The target is the bacterial protein FIG038648 (MoaD and/or ThiS families).

Target sequence: MPKVKIPTPLRQYTGGESQVDVGGGTAGDALGNLATEYPDLKQHLYTGDGKLRSFVNVYKGDEDIRYLDGPDTEVGEGDELSIIPSIAGGRCL

Starting binder sequence: SMLEQLEFLMELLERARRAIEAGGSKETYDNLVAWLNIFMDVFKGDKEMVSIMEELKSAVEAGDRRKTLEVIEKLYEKARERFREELQ

In silico complex, binder last:
Amino acid sequence: MPKVKIPTPLRQYTGGESQVDVGGGTAGDALGNLATEYPDLKQHLYTGDGKLRSFVNVYKGDEDIRYLDGPDTEVGEGDELSIIPSIAGGRCL
Amino acid sequence: SMLEQLEFLMELLERARRAIEAGGSKETYDNLVAWLNIFMDVFKGDKEMVSIMEELKSAVEAGDRRKTLEVIEKLYEKARERFREELQ
């Protein structure tokens, strides 16, 4: 199962866990499954209409998934996703 | 740990300051407010920290760039002060 690394200020919403094993074949699926498991986290990751908030960047390993296949980026066993906080929105790199 | 939370907050505030000094976008300000809401939960037992965060949100909502930068500095200094207290 892929792992999602949780940034420090969001760990209050995952019961203190710094990383969570999630199901899903894509980055989008993994984040959606994470949000389903942790409803308090969901409200900080997604807008009311189900879109990922702009201050939330997602990396697969060292690469921002926006420069891969975005939410369709494949993830598998041993892969690591990281939620990376952003202030400027969107344009990291 | 509270030390990790304070380190994260100080880095976030530094990034916000730099982005706003460079012009700041609506997205920059919206993202700052979103993070402040999260940190108000982290620091809910520290009324002074929460009060400064509320002051910062108010400055952003008022569109007052100069005040926003002033309160960012105020919050940063408070976070730094709290960080030193946690080390003792």

All structures and changes in binding described here come from computation, and none has been measured.

## Mutant 1: Q5N

Q5N, in the binder's first helix, improves the modelled interface relative to the starting design. Glutamine lies against target T8 and hydrogen-bonds to its backbone, whereas the shorter asparagine only grazes target T8 and P9. These reduced contacts do not explain the gain. The mutant becomes the template, on which further mutations are made and judged.

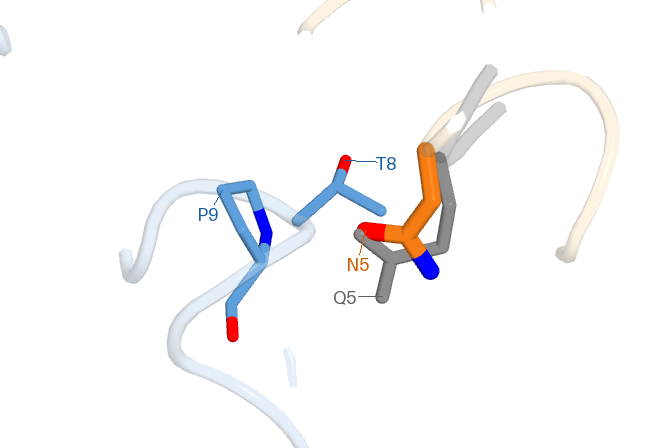
Binder mutation Q5N beside target T8 and P9, with the old side chain in gray, the new one in orange and target residues in blue. Each close-up shows one of several predicted models, with close polar atoms joined by dashes; the description keeps to bonds found in a majority of the models.

## Mutant 2: A16L

Predicted affinity is essentially unchanged by A16L, further along helix 1. Both side chains contact target I87. Binder F8 gains contact with target L93, and binder R15 with target I87 and the C92 backbone. However, binder L32 leaves I87, and binder W35 loses its hydrogen bond to the target S86 backbone. Gains and losses may cancel, and alanine is retained.

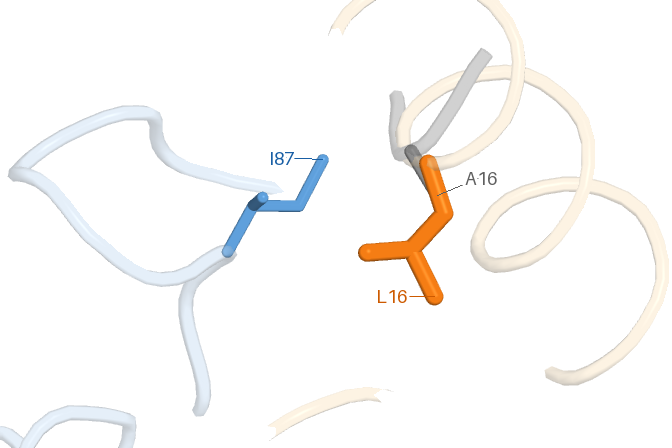
Binder mutation A16L next to target I87.

## Mutant 3: E11R

With E11R in helix 1, predicted binding is stronger. Glutamate has no stable partner on the target, while arginine reaches L93 at the target's C terminus. Binder F8 also meets L93, although binder E27 parts from target G89. The long arginine side chain may help by offering the leucine a surface, though the charge reversal could also contribute. E11R joins Q5N in the template.

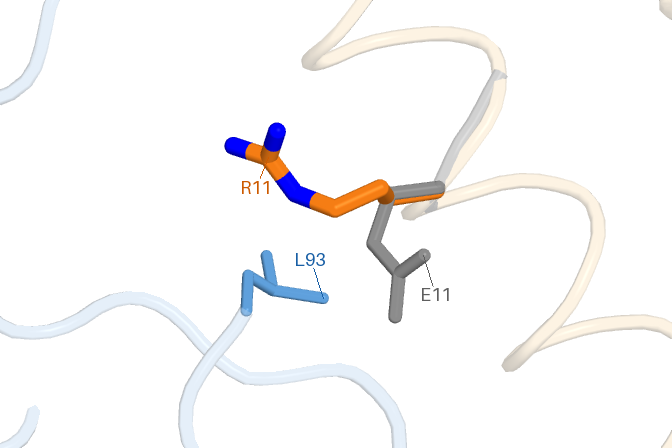
Binder mutation E11R with target L93.

## Mutant 4: R15E

Predicted affinity falls with R15E, one turn further along helix 1. Arginine contacts target L93 and hydrogen-bonds to the target C92 backbone. Glutamate instead lies against target S86 and I87 and bonds to the backbone of I87 and A88, while binder E4 gains target T8. The new bonds may not repay the cost of removing water from a carboxylate. R15 stays.

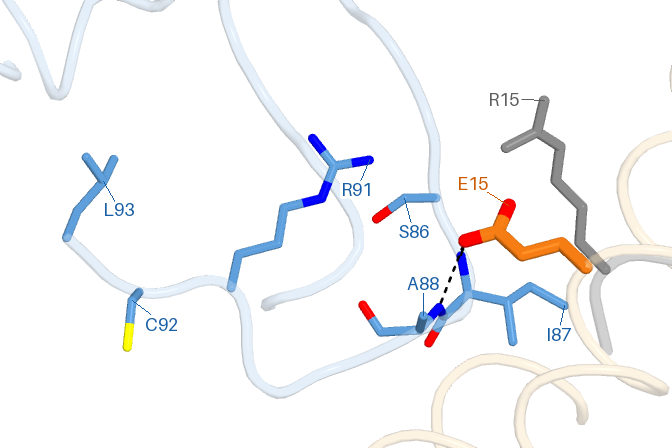
Binder mutation R15E among target S86, I87, A88, R91, C92 and L93.

## Mutant 5: N5S

The modelled interface deteriorates sharply with N5S in helix 1. Asparagine brushes target T8 and P9, and the smaller serine keeps only a marginal contact with T8. So small a difference in contacts does not account for the size of the loss. The template keeps asparagine.

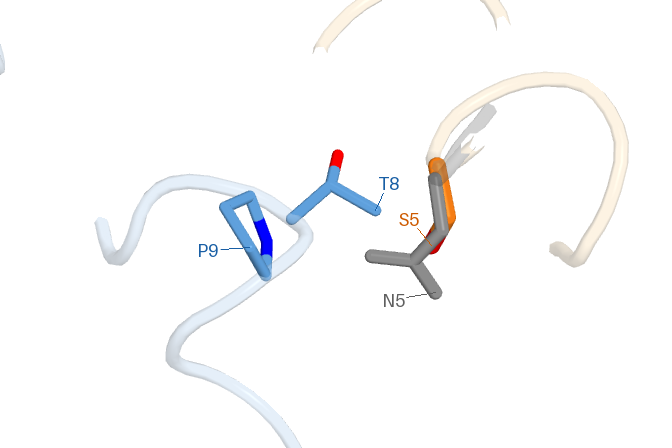
Binder mutation N5S near target T8 and P9.

## Mutant 6: L12W

L12W, in the middle of helix 1, weakens predicted binding. Tryptophan contacts target I87, as leucine does, but its surroundings shift. Binder F8 and R15 lose target L93, and the hydrogen bond to the target S86 backbone passes from binder W35 to N31. New contacts, from binder F8 to target P7 and binder T28 to target I87, apparently fail to compensate. The indole may be too bulky here, and leucine is kept.

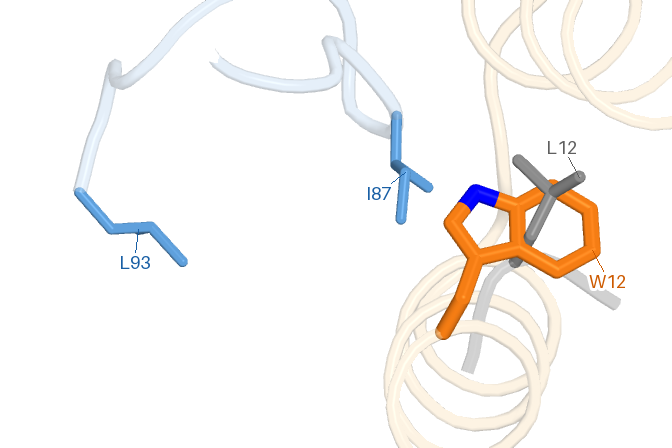
Binder mutation L12W with target I87 and L93.

## Mutant 7: F8M

Predicted affinity rises with F8M in helix 1. Methionine preserves the phenylalanine's contacts with target P9 and P85 but gives up target L93, as does binder R15. Meanwhile, binder E4, L12 and E27 gain contacts with target T8, P85 and G89, respectively. A flexible nonpolar chain may let the helix settle against the prolines more easily than a rigid ring does. F8M is carried forward with Q5N and E11R.

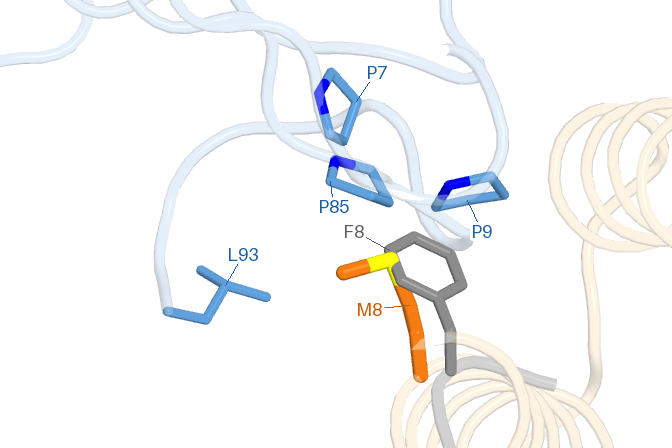
Binder mutation F8M among target P7, P9, P85 and L93.

## Mutant 8: M8V

At the same position, M8V leaves predicted binding about level with the new template. The shorter valine still touches target P9 but no longer reaches target P85. This suggests that a nonpolar contact with P9 meets most of the position's needs. Methionine remains in the template.

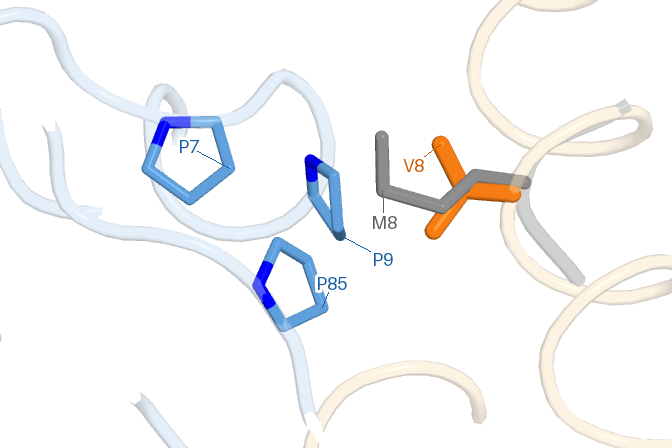
Binder mutation M8V beside target P7, P9 and P85.

## Mutant 9: A34G

A34G, in helix 2, makes predicted binding much weaker. The alanine methyl group rests on target F55, which glycine scarcely reaches. Binder N31 switches a hydrogen bond from the backbone of target S54 to that of F55, and binder I38 loses target Y13. Lost nonpolar packing and glycine's poor helix propensity are both plausible causes. The mutation is discarded.

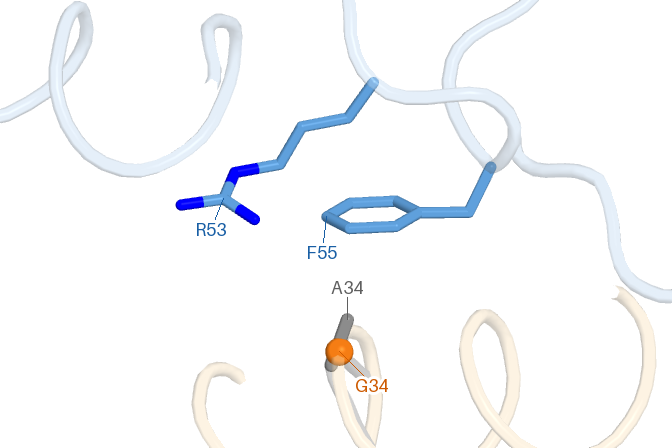
Binder mutation A34G near target R53 and F55.

## Mutant 10: G45K

The binder loop mutation G45K has no appreciable effect on predicted affinity. Neither glycine nor lysine makes a lasting contact with the target, so the added charge probably stays in solvent. The template is unchanged.

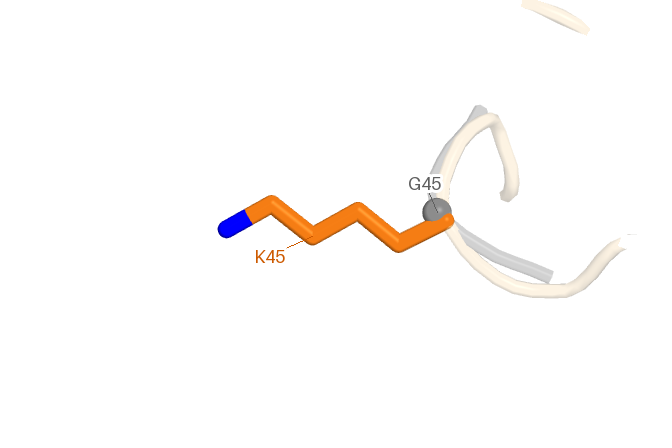
Binder mutation G45K, with no target residue close enough to be drawn.

## Mutant 11: D41Y

Predicted affinity falls steeply with D41Y in helix 2. Aspartate hydrogen-bonds to target Y13, whereas tyrosine leans on target Q12 instead. Binder I38 also loses its backbone hydrogen bond to Q12 and its contacts with target Y13 and H44. A short carboxylate suits the Y13 hydroxyl and may anchor this part of the helix in a way the large ring cannot. D41 is retained.

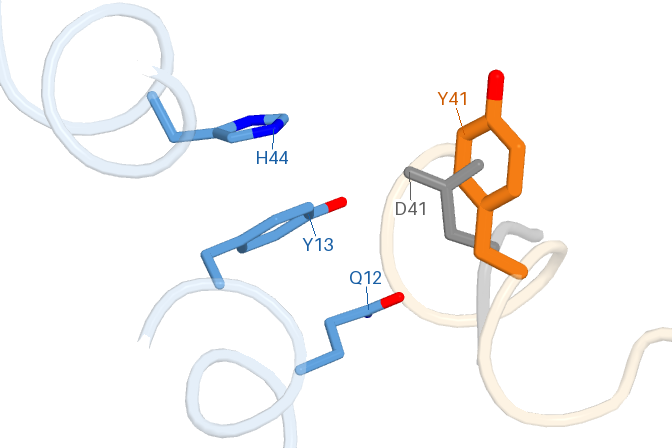
Binder mutation D41Y with target Q12, Y13 and H44.

## Mutant 12: R15E

When R15E is made in the template that now carries M8, the modelled interface deteriorates markedly. Here arginine rests against target I87. Glutamate again contacts target S86 and I87 and bonds to the I87 and A88 backbone. Binder R11 gains a bond to the target P85 backbone, and binder L12 meets S86. However, binder N31 and W35 lose their bonds to the backbone of target S54 and F55, respectively, and W35 leaves target L10. Helix 1 seems to gain contacts at the expense of helix 2, and arginine is kept.

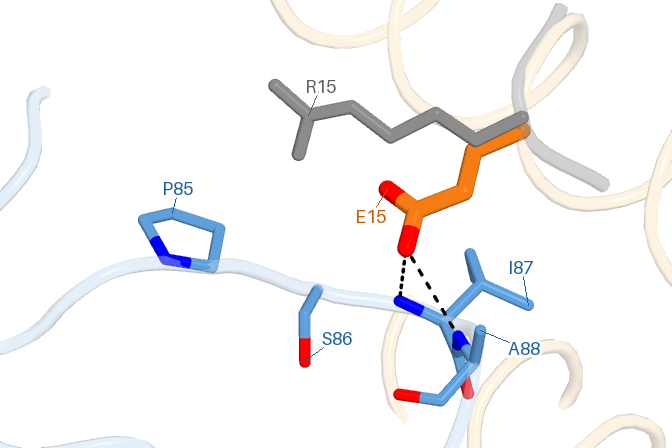
Binder mutation R15E alongside target P85, S86, I87 and A88.

## Mutant 13: L12Y

Predicted binding is far weaker with L12Y in helix 1. Tyrosine keeps leucine's contacts with target P85 and I87, and also touches target S86 and hydrogen-bonds to its backbone. Binder W35 loses its own bond to that backbone, and binder E27 loses target G89. As with tryptophan, an aromatic ring here appears to disturb the way W35 meets the target loop. Leucine stays.

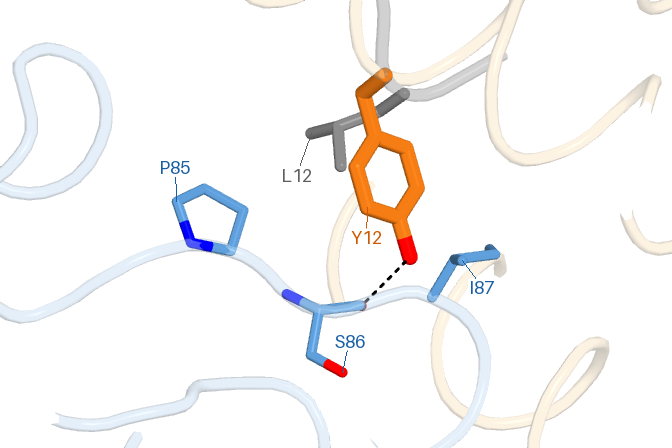
Binder mutation L12Y next to target P85, S86 and I87.

## Mutant 14: V42I

V42I, in helix 2, causes a large fall in predicted affinity. Both residues contact target P9, but in the mutant binder L12 loses target P85, binder W35 loses target L10, and binder N31 no longer bonds to the target S54 backbone. The extra carbon may act as a wedge at a site that valine already fills. The template keeps valine.

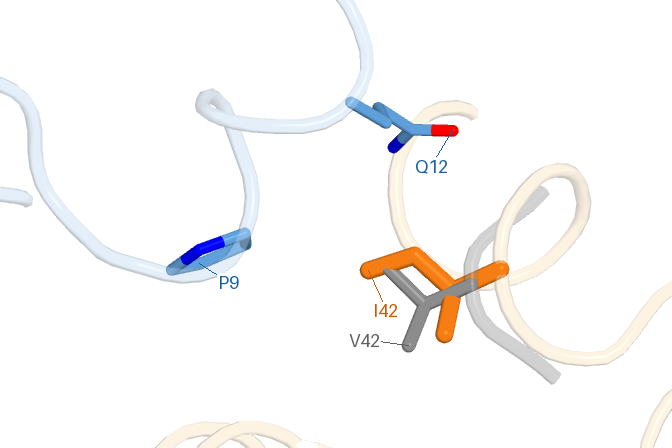
Binder mutation V42I near target P9 and Q12.

## Mutant 15: N5L

With N5L in helix 1, the modelled interface deteriorates substantially. Leucine sits against target T8 and P9, which asparagine only skims, and binder E4 gains a hydrogen bond to T8. Yet binder M8 and L12 both lose target P85, and binder N31 loses its bond to the target S54 backbone. Closer packing at this end may tilt the helix away from P85. The mutation is not adopted.

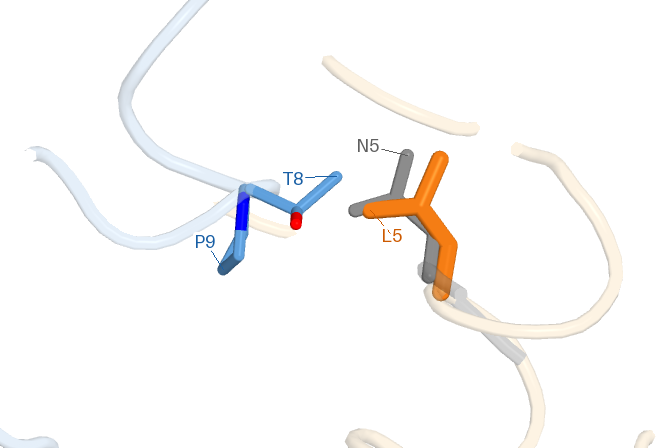
Binder mutation N5L beside target T8 and P9.

## Mutant 16: F39I

F39I, in helix 2, greatly weakens predicted binding. Isoleucine still contacts target P9, but hydrogen bonds change some distance away. Binder E27 loses its bond to target S54, binder N31 trades the S54 backbone for that of target S86, and binder W35 loses its bond to S86. A flat aromatic face suits proline and may position the helix better than a branched chain. F39 is retained.

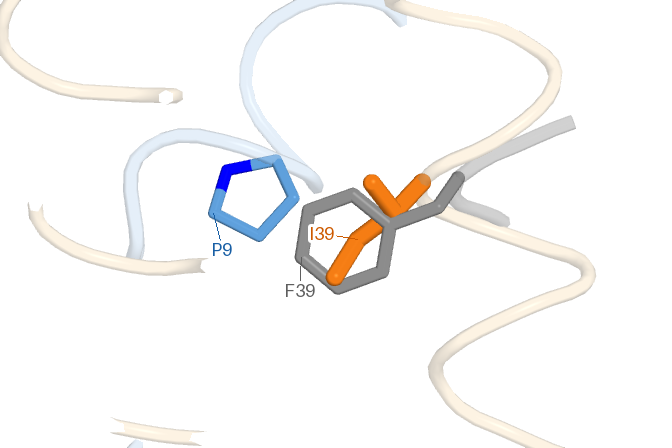
Binder mutation F39I with target P9.

## Mutant 17: L12M

Predicted affinity falls considerably with L12M in helix 1. Leucine spans target P85 and I87, while methionine touches only I87. Binder N31 and W35 lose their bonds to the backbone of target S54 and F55, and binder E27 leaves target G89, although binder E4 gains a bond to target T8. Taken with the aromatic mutants, this suggests that leucine's shape matters beyond its hydrophobicity. It remains in the template.

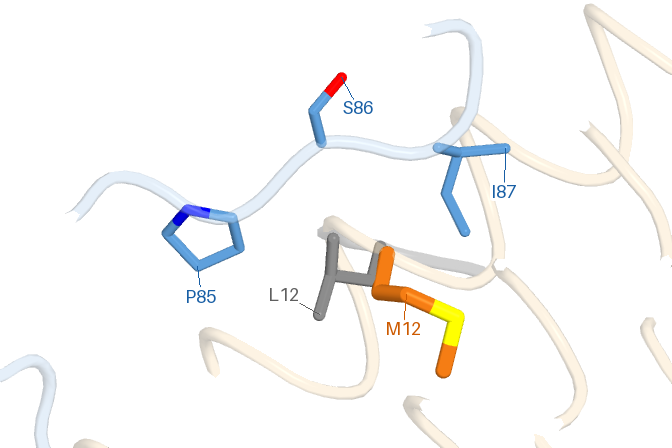
Binder mutation L12M alongside target P85, S86 and I87.

## Mutant 18: R15N

R15N, in helix 1, gives weaker predicted binding. Asparagine preserves the contact with target I87, but binder L12 and E27 lose target P85 and G89, respectively. Since a neutral replacement also does harm, glutamate's negative charge is unlikely to be the whole explanation for the earlier losses. Arginine's length or positive charge may matter, and it is kept.

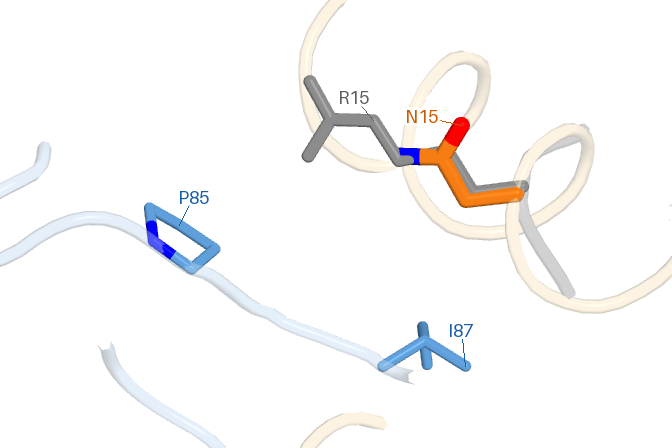
Binder mutation R15N near target P85 and I87.

## Mutant 19: E27L

Predicted affinity holds roughly steady with E27L, early in helix 2. Leucine stays against target S54 but lacks glutamate's hydrogen bond to it and its contact with target G89. Those interactions appear dispensable, or nonpolar packing makes up for them. The template is left as it is.

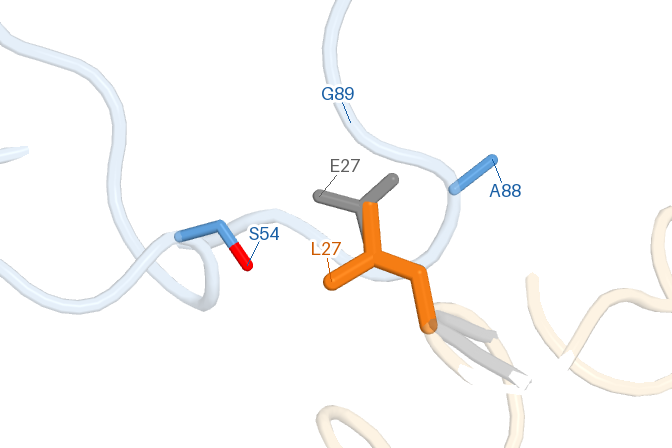
Binder mutation E27L with target S54, A88 and G89.

## The resulting design

The best design is mutant 7, which combines Q5N, E11R and F8M. Its predicted binding is much stronger than that of the starting design, and its interface is modelled with confidence.

Final binder sequence: SMLENLEMLMRLLERARRAIEAGGSKETYDNLVAWLNIFMDVFKGDKEMVSIMEELKSAVEAGDRRKTLEVIEKLYEKARERFREELQ

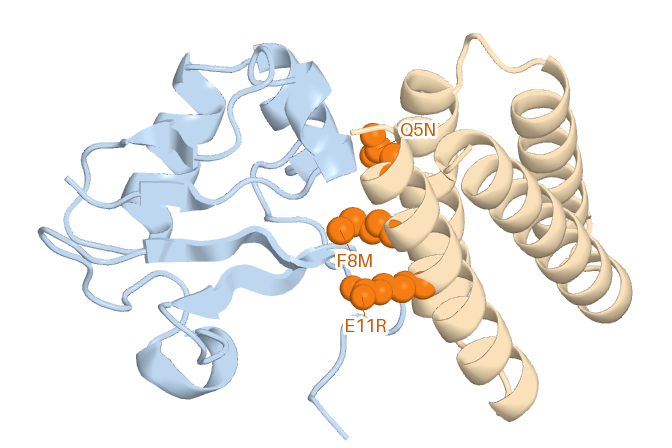
The whole final complex, with the target in pale blue, the binder in pale orange and binder N5, M8 and R11 as orange spheres.

## What the predictions favor

The predictions favor two helices that cover target P9, F55, P85 and I87 with closely fitted nonpolar side chains. On binder helix 2, W35 and I38 pack broadly, while N31 and W35 hydrogen-bond to the backbone of the target's loops. These roles are inferred from contacts, since none of these residues is mutated. Around them, the models prefer alanine at binder position 34 against target F55, phenylalanine at 39 and valine at 42 against target P9, and aspartate at 41 for target Y13.

On binder helix 1, they favor asparagine at 5, methionine or valine at 8, leucine at 12, and arginine at 11 and 15, although R11 has no steady target contact in the final model. Binder positions 16, 27 and 45 tolerate the replacements tried without benefit.

The predictions disfavor serine or leucine at binder position 5, aromatic residues or methionine at 12, glutamate or asparagine at 15, glycine at 34, tyrosine at 41, and isoleucine at 39 or 42. An added local contact is no assurance of higher predicted affinity, particularly when binder N31 or W35 loses a hydrogen bond to the target backbone in exchange.